# Side-chain preferences of a minibinder against bacterioferritin

The surface that the binder covers on bacterioferritin, an iron-storage protein taken here from Actinomycetota, comprises two helices and an adjoining stretch of loop. It combines exposed aromatic and aliphatic side chains with several acidic ones. The binder is a 79-residue miniprotein with three helices.

Target sequence: MNGDPRIIEMLNESLTAELTAVNQYFIASKMADDWSYSKLAKEYYDESIDEMKHAETIIDRILFLDGVPNMQRLFPVEVGESLIEQFQLNYEMEKRAVLRYRAGSALCHEASDPGTRNLLEALLKSEEHHVDDAEAELANLDQIGEKLWLAKWV

Starting binder sequence: SEEAERQIKEAFRALRRAHRRLDRAEREGASEEEIERLRREFHRKARQLFVLHLRQQGFISDLSEEEREEAFEELERSQ

Computed backbone of the complex, before any changes:
């Protein structure tokens, strides 16, 4: 189906962000595992796989709209020096994803593309859940301190 | 498989080395040219690890095998 070029461009920008997140979470998983925080490593690995599923959903939609998926672009990944710093960097990445999907949903409404809008709103709910979980963890970190917070991830 | 896991381990070690070199250069006030060179190397190692991860997971099942491999090769070459 011949899609609106603005929607295809927005979907490709979202694809770049998702592929970047796949990479950043995988790196975070390996860092956590290298530091012997196996539970955190598993959480990051699972998040990397979830972002990969988001990327596939976006690719499938681009193809349905007769667009060309841009697989050749990544934003710079962000790697921290500590597990706390990495968690905060990943949280900021998730917040950017929420804002991106909110803007994309609004564009789909303007372009009369409810199929893409519904897809983006499902992704938005997933990203909002990640942000809510991250904020709960950061509040827990503030309450119990760094040593106890890290210990639960072993 | 065992080969994929070995490649991922090696790629992660390379990424860690590149990250430490970049971090040290920034702390020690290396020239902007040297920092940019190290940043490019760090991002190249990150892309190499990323491609290995995608291949291990069989990413993009709706593309043909040829289309997937072309995309992965182009991604490895990208800056």
């Amino acid at each position: 189906m011949n899609g609106d070029p603005r929607i295809i461009e927005m979907l490709n920008e979202s694809l770049t962000a998702e592929l970047t997140a796949v990479n950043q979470y995988f790196i975070a998983s390996k860092m956590a595992d290298d530091w012997s925080y196996s539970k955190l490593a598993k959480e990051y690995y699972d998040e990397s796989i979830d972002e990969m599923k988001h990327a596939e959903t976006i690719i499938d939609r681009i193809l349905f709209l007769d667009g060309v998926p841009n697989m050749q672009r990544l934003f710079p990944v962000e790697v921290g020096e500590s597990l706390i710093e990495q968690f905060q960097l990943n949280y900021e990445m998730e917040k950017r994803a929420v804002l991106r999907y909110r803007a994309g949903s609004a564009l789909c409404h303007e372009a009369s593309d409810p199929g893409t809008r519904n897809l983006l709103e499902a992704l938005l709910k997933s990203e909002e859940h990640h942000v809510d979980d991250a904020e709960a963890e950061l509040a827990n970190l503030d309450q119990i301190g760094e040593k106890l917070w890290l210990a639960k991830w072993v | 498989s065992e080969e994929a896991e070995r490649q991922i381990k090696e790629a992660f070690r390379a990424l860690r080395r590149a990250h430490r070199r970049l971090d040290r250069a920034e702390r020690e006030g290396a020239s902007e040219e040297e920092i940019e060179r190290l940043r490019r190397e760090f991002h190249r190692k990150a892309r190499q690890l990323f491609v290995l991860h995608l291949r291990q997971q069989g990413f993009i099942s709706d593309l043909s095998e040829e289309e997937r491999e072309e995309a992965f090769e182009e991604l490895e070459r990208s800056q």

All structures and effects described here are predictions from a structural model, and none has been verified by experiment. Each variant is made from and compared with the baseline, meaning the best design so far, which is initially the starting sequence. All mutations are in the binder.

## 1. R16V

Arg16, in binder helix 1, forms a salt bridge with target Asp34. The R16V variant is predicted to leave the binder far less able to bind the target. The model cannot place it reliably. Valine is short and uncharged, so loss of the ion pair is a plausible cause.

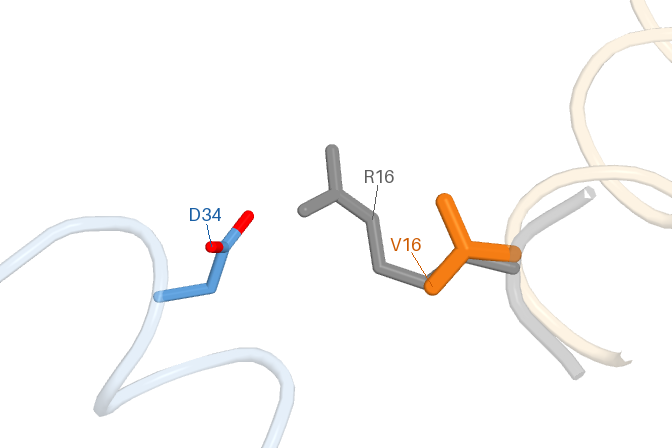
R16V beside target Asp34, with the old side chain in gray, the new one in orange and target residues in blue. Throughout, dashed lines are the polar contacts of just the one model drawn; the discussion ignores those that don't recur across predictions.

## 2. I8F/H43D

Binder Ile8 in helix 1 rests on target Phe26, and binder His43 in helix 2 on target Pro76. In the model, I8F/H43D greatly weakens binding, and no dependable complex emerges. Phenylalanine may crowd Phe26, or aspartate may suit the nonpolar loop poorly, but the two effects cannot be separated.

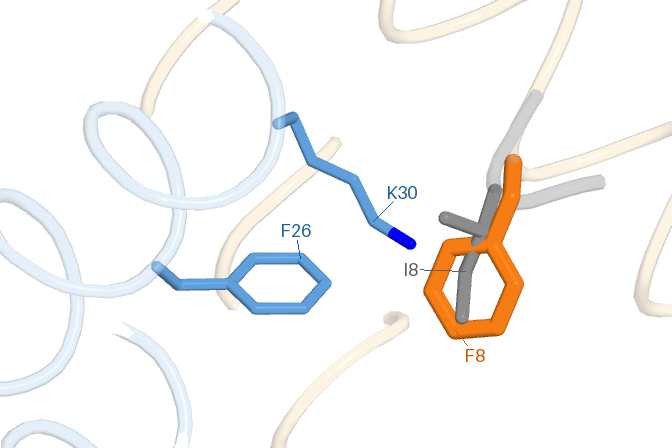
I8F with target Phe26 and Lys30.

## 3. Q57H

Gln57, at the end of binder helix 2, hydrogen-bonds to target Tyr45 and lies against target Ile49 and Met52. Introducing Q57H is expected to leave binding intact. Histidine preserves these interactions and adds packing against Tyr45, apparently serving as an equivalent polar partner. The baseline keeps glutamine.

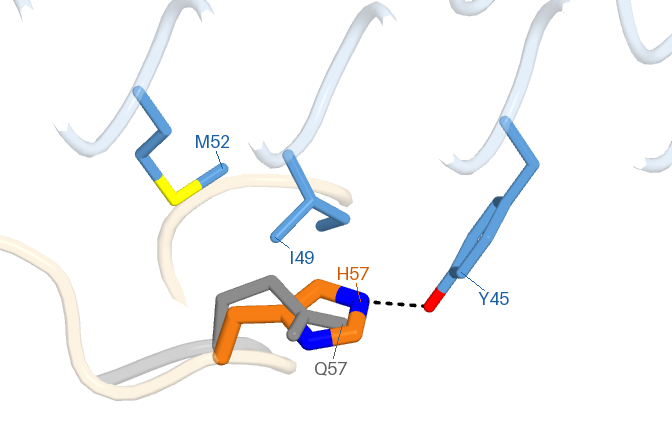
Q57H with target Tyr45, Ile49 and Met52.

## 4. H53L/Q57R

His53, in binder helix 2, contacts target Phe26 and Met52 and hydrogen-bonds to target Ser48, one turn from binder Gln57 and its bond to target Tyr45. The H53L/Q57R variant is computed to be much less able to bind, and its position on the target is uncertain. Removing the ring at 53 may loosen the packing, and arginine may fit poorly at 57, but neither mutation is tested alone.

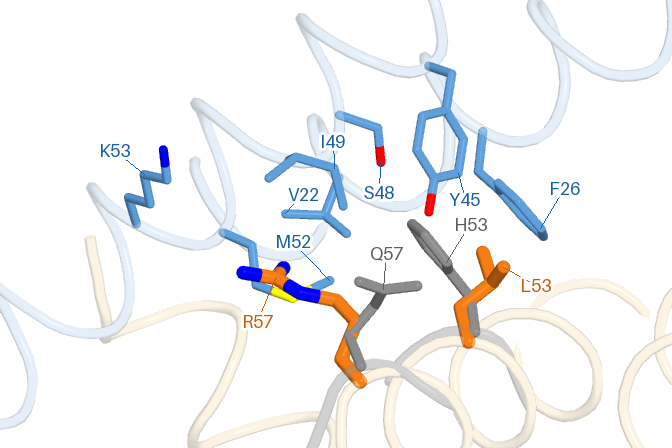
H53L/Q57R superimposed on the baseline pose, near target Phe26, Tyr45, Ser48, Ile49 and Met52.

## 5. L49Y

Leu49, in binder helix 2, sits against target Phe26. As modelled, L49Y sharply weakens binding and leaves no well-defined bound arrangement. Binder Ile8 and His53 also gather around Phe26, so there is probably too little room for a rigid tyrosine ring and its polar hydroxyl.

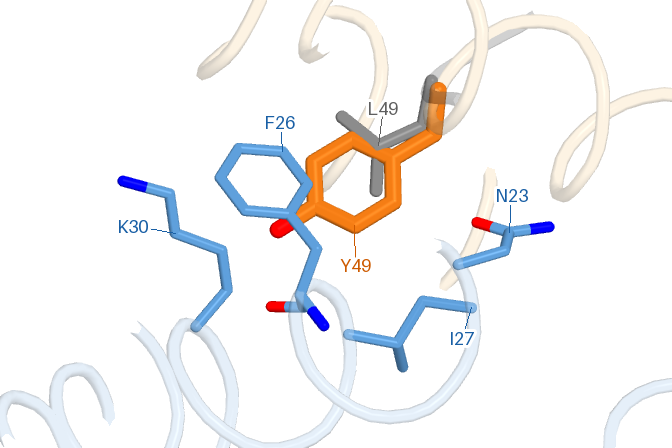
L49Y overlaid on the baseline pose, with target Asn23, Phe26, Ile27 and Lys30.

## 6. F12I/L75P

Binder Phe12 in helix 1 lies across target Lys30, Met31 and Asp34, while binder Leu75 in helix 3 touches target Gln72. Introducing F12I/L75P is predicted to lower binding greatly, with no reliable placement of the binder. Isoleucine covers less surface than phenylalanine, and proline tends to break helices. Either could be responsible.

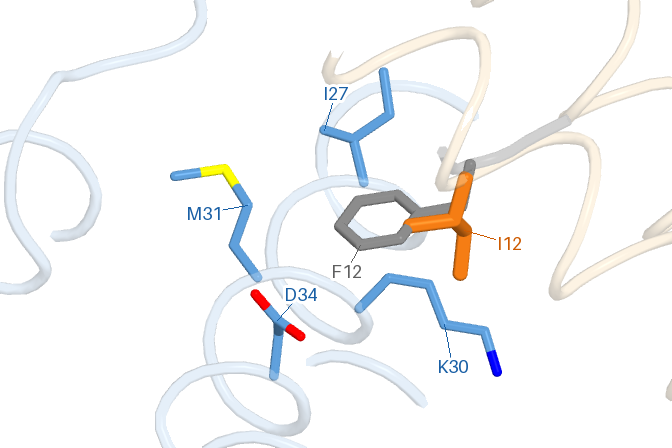
F12I superimposed on the baseline pose, with target Ile27, Lys30, Met31 and Asp34.

## 7. F59I

Phe59, in the binder loop after helix 2, nestles among target Leu19, Met52, Ala55, Glu56, Ile59 and Met71. The F59I variant is expected to be less able to bind. Isoleucine reaches only Met52 and Glu56, and binder Glu74 loses contact with target Gln72. The smaller, branched side chain probably underfills this largely hydrophobic pocket.

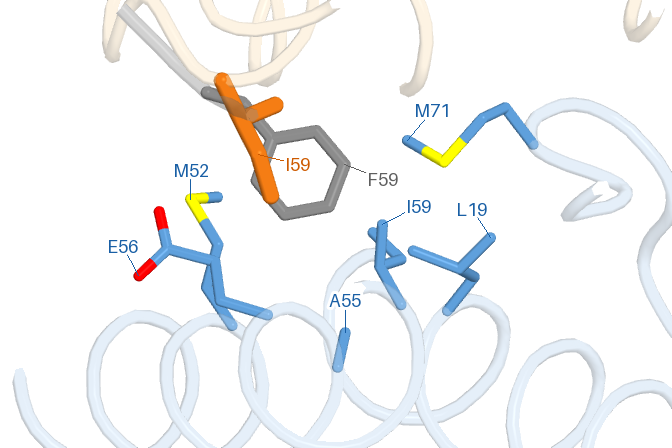
F59I among target Leu19, Met52, Ala55, Glu56, Ile59 and Met71.

## 8. F59I/S61R

The same replacement of the pocket residue Phe59 is paired with a mutation of Ser61, a binder loop residue that only grazes target Glu56. In the model, F59I/S61R severely weakens binding. Binder Ile59 now touches only target Met52, and Arg61 finds no stable partner. Because F59I alone costs less, arginine appears to add to the damage in this background, perhaps by unsettling the loop.

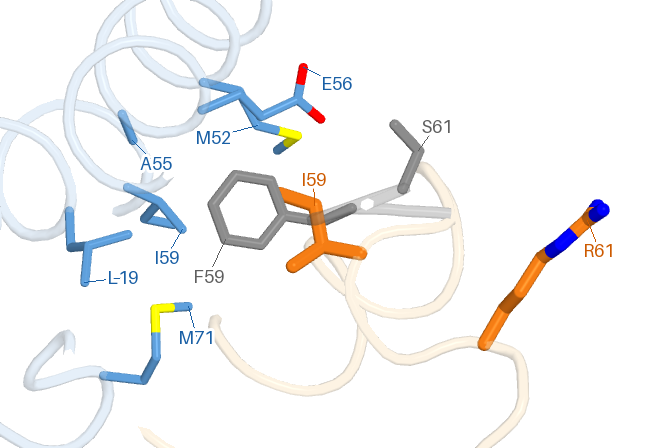
F59I/S61R with target Leu19, Met52, Ala55, Glu56, Ile59 and Met71.

## 9. F50L

Phe50, in binder helix 2, contacts target Leu19, Val22, Asn23 and Leu74. Introducing F50L is predicted to raise binding, and this variant becomes the baseline. Leucine gives up Leu19 and keeps the other partners, so the contacts alone do not explain the gain. A smaller, helix-favoring side chain may let the two surfaces settle together more easily.

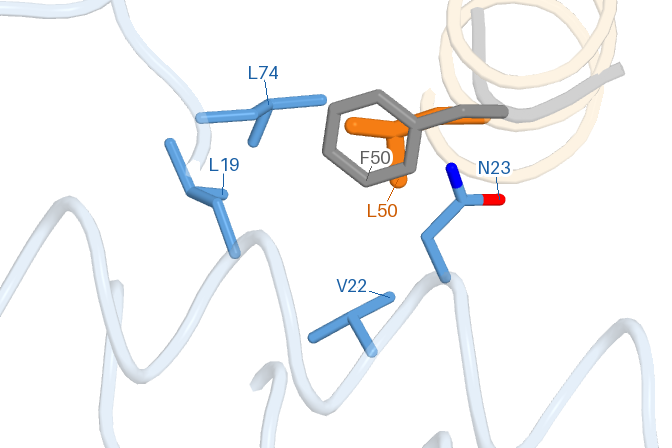
F50L with target Leu19, Val22, Asn23 and Leu74.

## 10. F12D/L75D

In the new baseline, binder Phe12 rests on target Lys30 and Met31, and binder Leu75 on target Leu74. The F12D/L75D variant is computed to be far less able to bind, and yields no trustworthy complex. Both mutations exchange hydrophobic packing for a charge that is costly to bury, and Asp12 may also repel target Asp34. Their separate contributions are unknown.

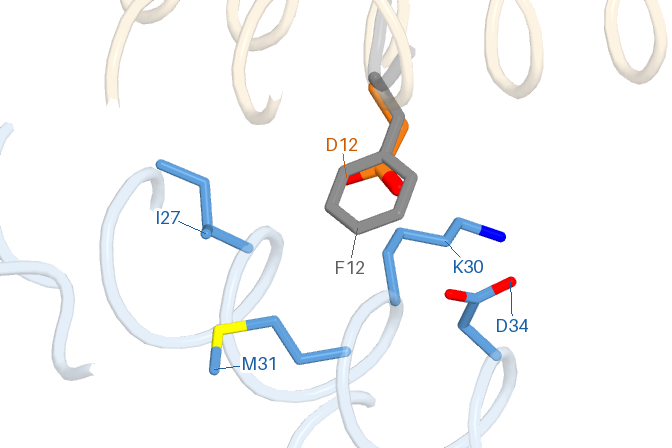
F12D overlaid on the baseline pose, with target Ile27, Lys30, Met31 and Asp34.

## 11. F59Y

Binder Phe59 here contacts target Met52, Ala55, Glu56 and Ile59. As modelled, F59Y weakens binding. Tyrosine retains only Met52 and Glu56, possibly because its hydroxyl keeps the ring out of the nonpolar interior. Together with F59I, this suggests a pocket that selects for both shape and hydrophobicity.

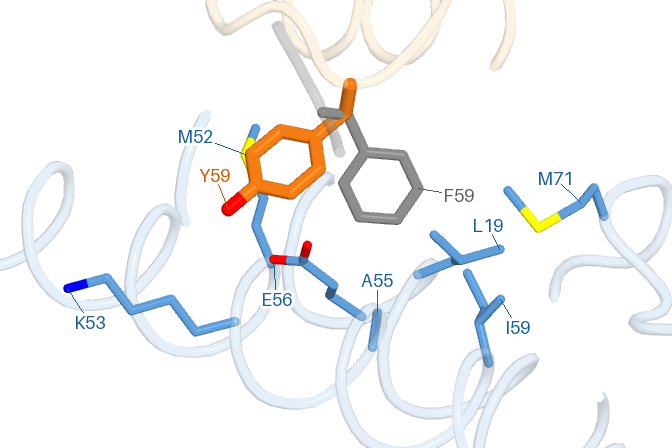
F59Y among target residues including Met52, Ala55, Glu56 and Ile59.

## 12. D23R

Asp23, in binder helix 1, lies close to the similarly charged target Glu81. Introducing D23R is expected to raise binding, and the mutation joins F50L in the baseline. Arginine lies along Glu81 and forms a salt bridge with it. The likely benefit is that one mutation both removes a repulsion and supplies an attraction.

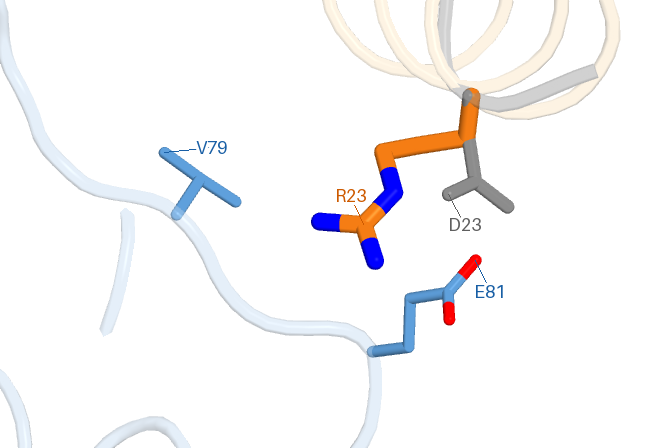
D23R with target Val79 and Glu81.

## 13. I60Q/D62G

In the binder loop, Ile60 makes a backbone hydrogen bond to target Glu56. Binder Asp62 makes one to target Asp60, while also placing its own negative charge against that residue. The I60Q/D62G variant is predicted to be better able to bind, and both mutations are carried forward. The backbone bonds persist, and the acidic pairing disappears. Relief of repulsion is a reasonable explanation, although neither mutation is isolated.

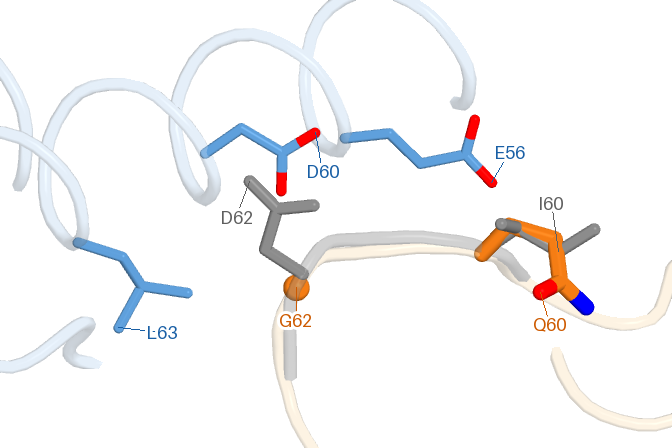
I60Q/D62G with target Glu56, Asp60 and Leu63.

## 14. H53F

Binder His53 still touches target Phe26 and Met52 and hydrogen-bonds to target Ser48. In the model, H53F leaves binding about as it is, and histidine stays in the baseline. Phenylalanine loses the hydrogen bond but contacts target Val22, Phe26, Tyr45, Ser48, Ile49 and Met52. Broader packing may offset the missing bond, whose loss therefore seems insufficient to explain the H53L/Q57R result.

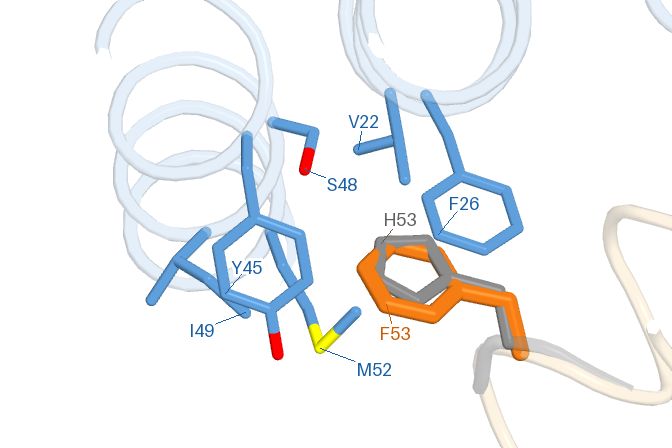
H53F among target Val22, Phe26, Tyr45, Ser48, Ile49 and Met52.

## 15. H43M

His43, in binder helix 2, meets the target loop at Pro76. Introducing H43M is expected to leave binding essentially unchanged, so it is not retained. Methionine spreads over target Leu74, Pro76 and Val77. It suits this nonpolar stretch, but the cost of ordering a flexible side chain may cancel the added packing.

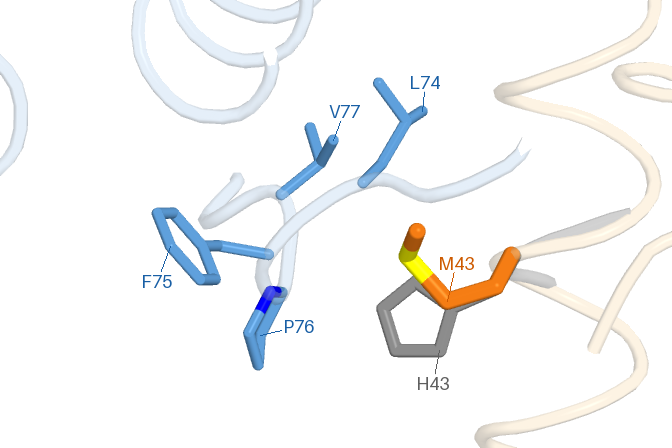
H43M with target Leu74, Phe75, Pro76 and Val77.

## 16. L63W

Leu63 of the binder loop touches target Ile59 and the target's own Leu63. The L63W variant is computed to be about as able to bind as the baseline, which stays in place. Tryptophan keeps only Ile59. Binder Gln60 gains packing against target Glu56 and Ile59 and a hydrogen bond to target Asp60, while binder Phe59, Ser61 and Gly62 lose their respective links to target Met71, Ile59 and Asp60. The loop seems to trade one set of interactions for another.

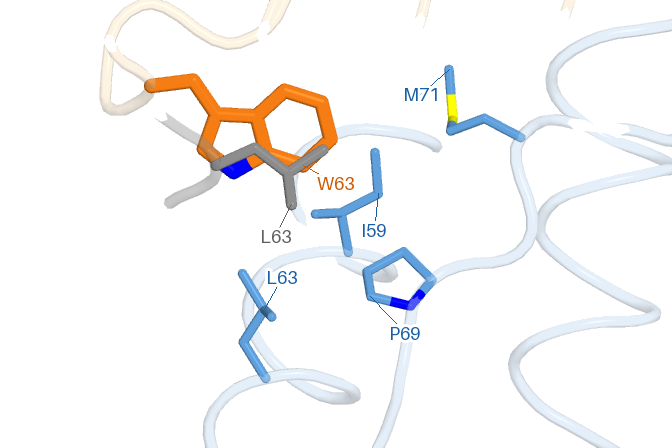
L63W with target Ile59, Leu63, Pro69 and Met71.

## 17. Q60A

Binder Gln60 holds target Glu56 through a backbone hydrogen bond. As modelled, Q60A leaves binding much as it is and is not adopted. Alanine keeps the bond and touches target Met71. Binder Arg16 and Phe59 gain packing against target Asp34 and Leu19, respectively, whereas binder Ser61 and Leu63 leave target Ile59, and binder Gly62 loses its bond to target Asp60. The glutamine side chain appears dispensable, which points indirectly to D62G as the source of the gain in variant 13.

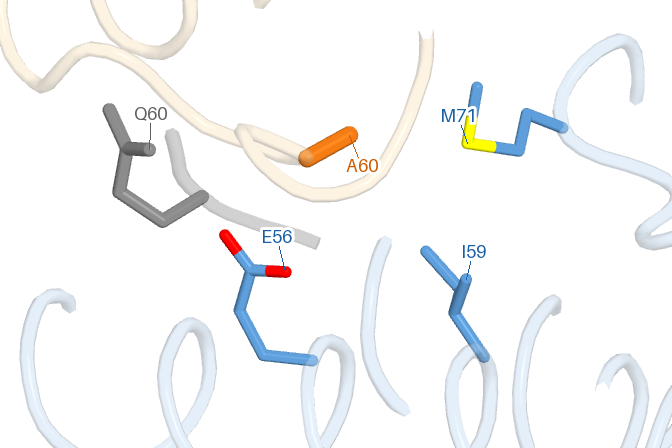
Q60A with target Glu56, Ile59 and Met71.

## 18. L54F

Leu54, in binder helix 2, rests against target Met52. Introducing L54F is predicted to leave binding intact, and the baseline keeps leucine. Phenylalanine maintains the contact and also reaches target Leu19. The site apparently accepts a larger hydrophobic group without rewarding it.

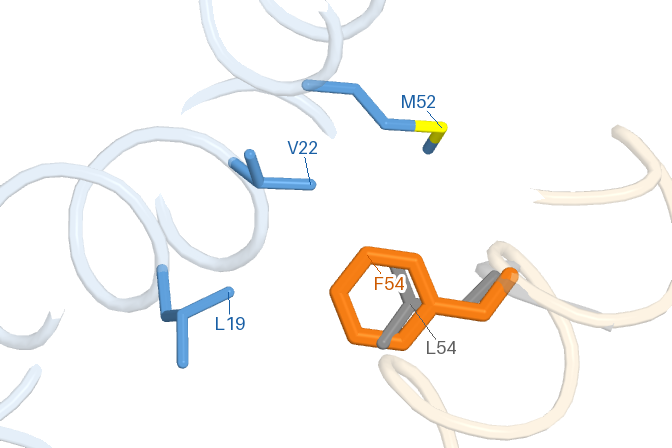
L54F with target Leu19, Val22 and Met52.

## The best design and what the target favors

The best design is variant 13, which carries D23R/F50L/I60Q/D62G. It is predicted to bind far better than the starting design, and its interface is modelled with confidence.

Final binder sequence: SEEAERQIKEAFRALRRAHRRLRRAEREGASEEEIERLRREFHRKARQLLVLHLRQQGFQSGLSEEEREEAFEELERSQ

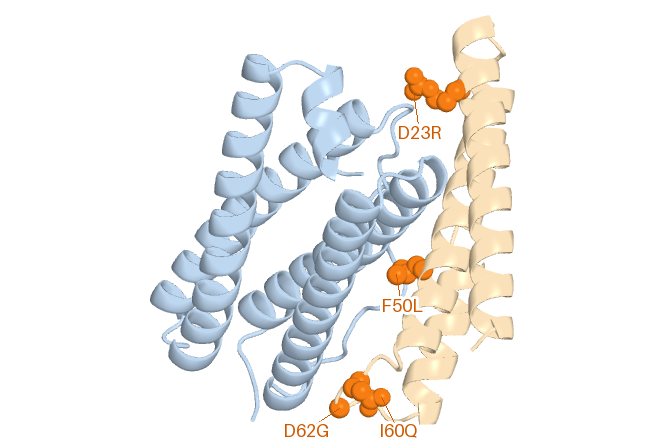
The final complex, with the target in pale blue, the binder in pale orange and the side chains that differ from the start as orange spheres.

The predictions favor a closely fitted hydrophobic center. Binder Ile8, Leu49 and His53 surround target Phe26, and binder Phe12 covers target Lys30 and Met31. Leucine is preferred to tyrosine at binder position 49 and to phenylalanine at 50, whereas position 59 favors phenylalanine over both isoleucine and tyrosine. Other positions are more permissive: histidine or methionine serves at 43, histidine or phenylalanine at 53, leucine or phenylalanine at 54, and glutamine or histidine at 57. Extra contacts at these sites bring no clear predicted gain.

Around this center, the predictions favor charges that complement the target's acidic residues. Binder Arg16 pairs with target Asp34, and binder Arg23 and Arg27 with target Glu81. The binder loop engages target Glu56 and Asp60 through backbone hydrogen bonds, with glutamine or alanine at position 60 and glycine at 62.

The predictions argue against placing acidic residues opposite these target carboxylates, removing Arg16, or enlarging Leu49 to tyrosine. Bulk at binder position 8, replacement of Phe12, aspartate at 43, leucine at 53, arginine at 57 or 61, and proline or aspartate at 75 also warrant caution, although each is seen only within a double mutation.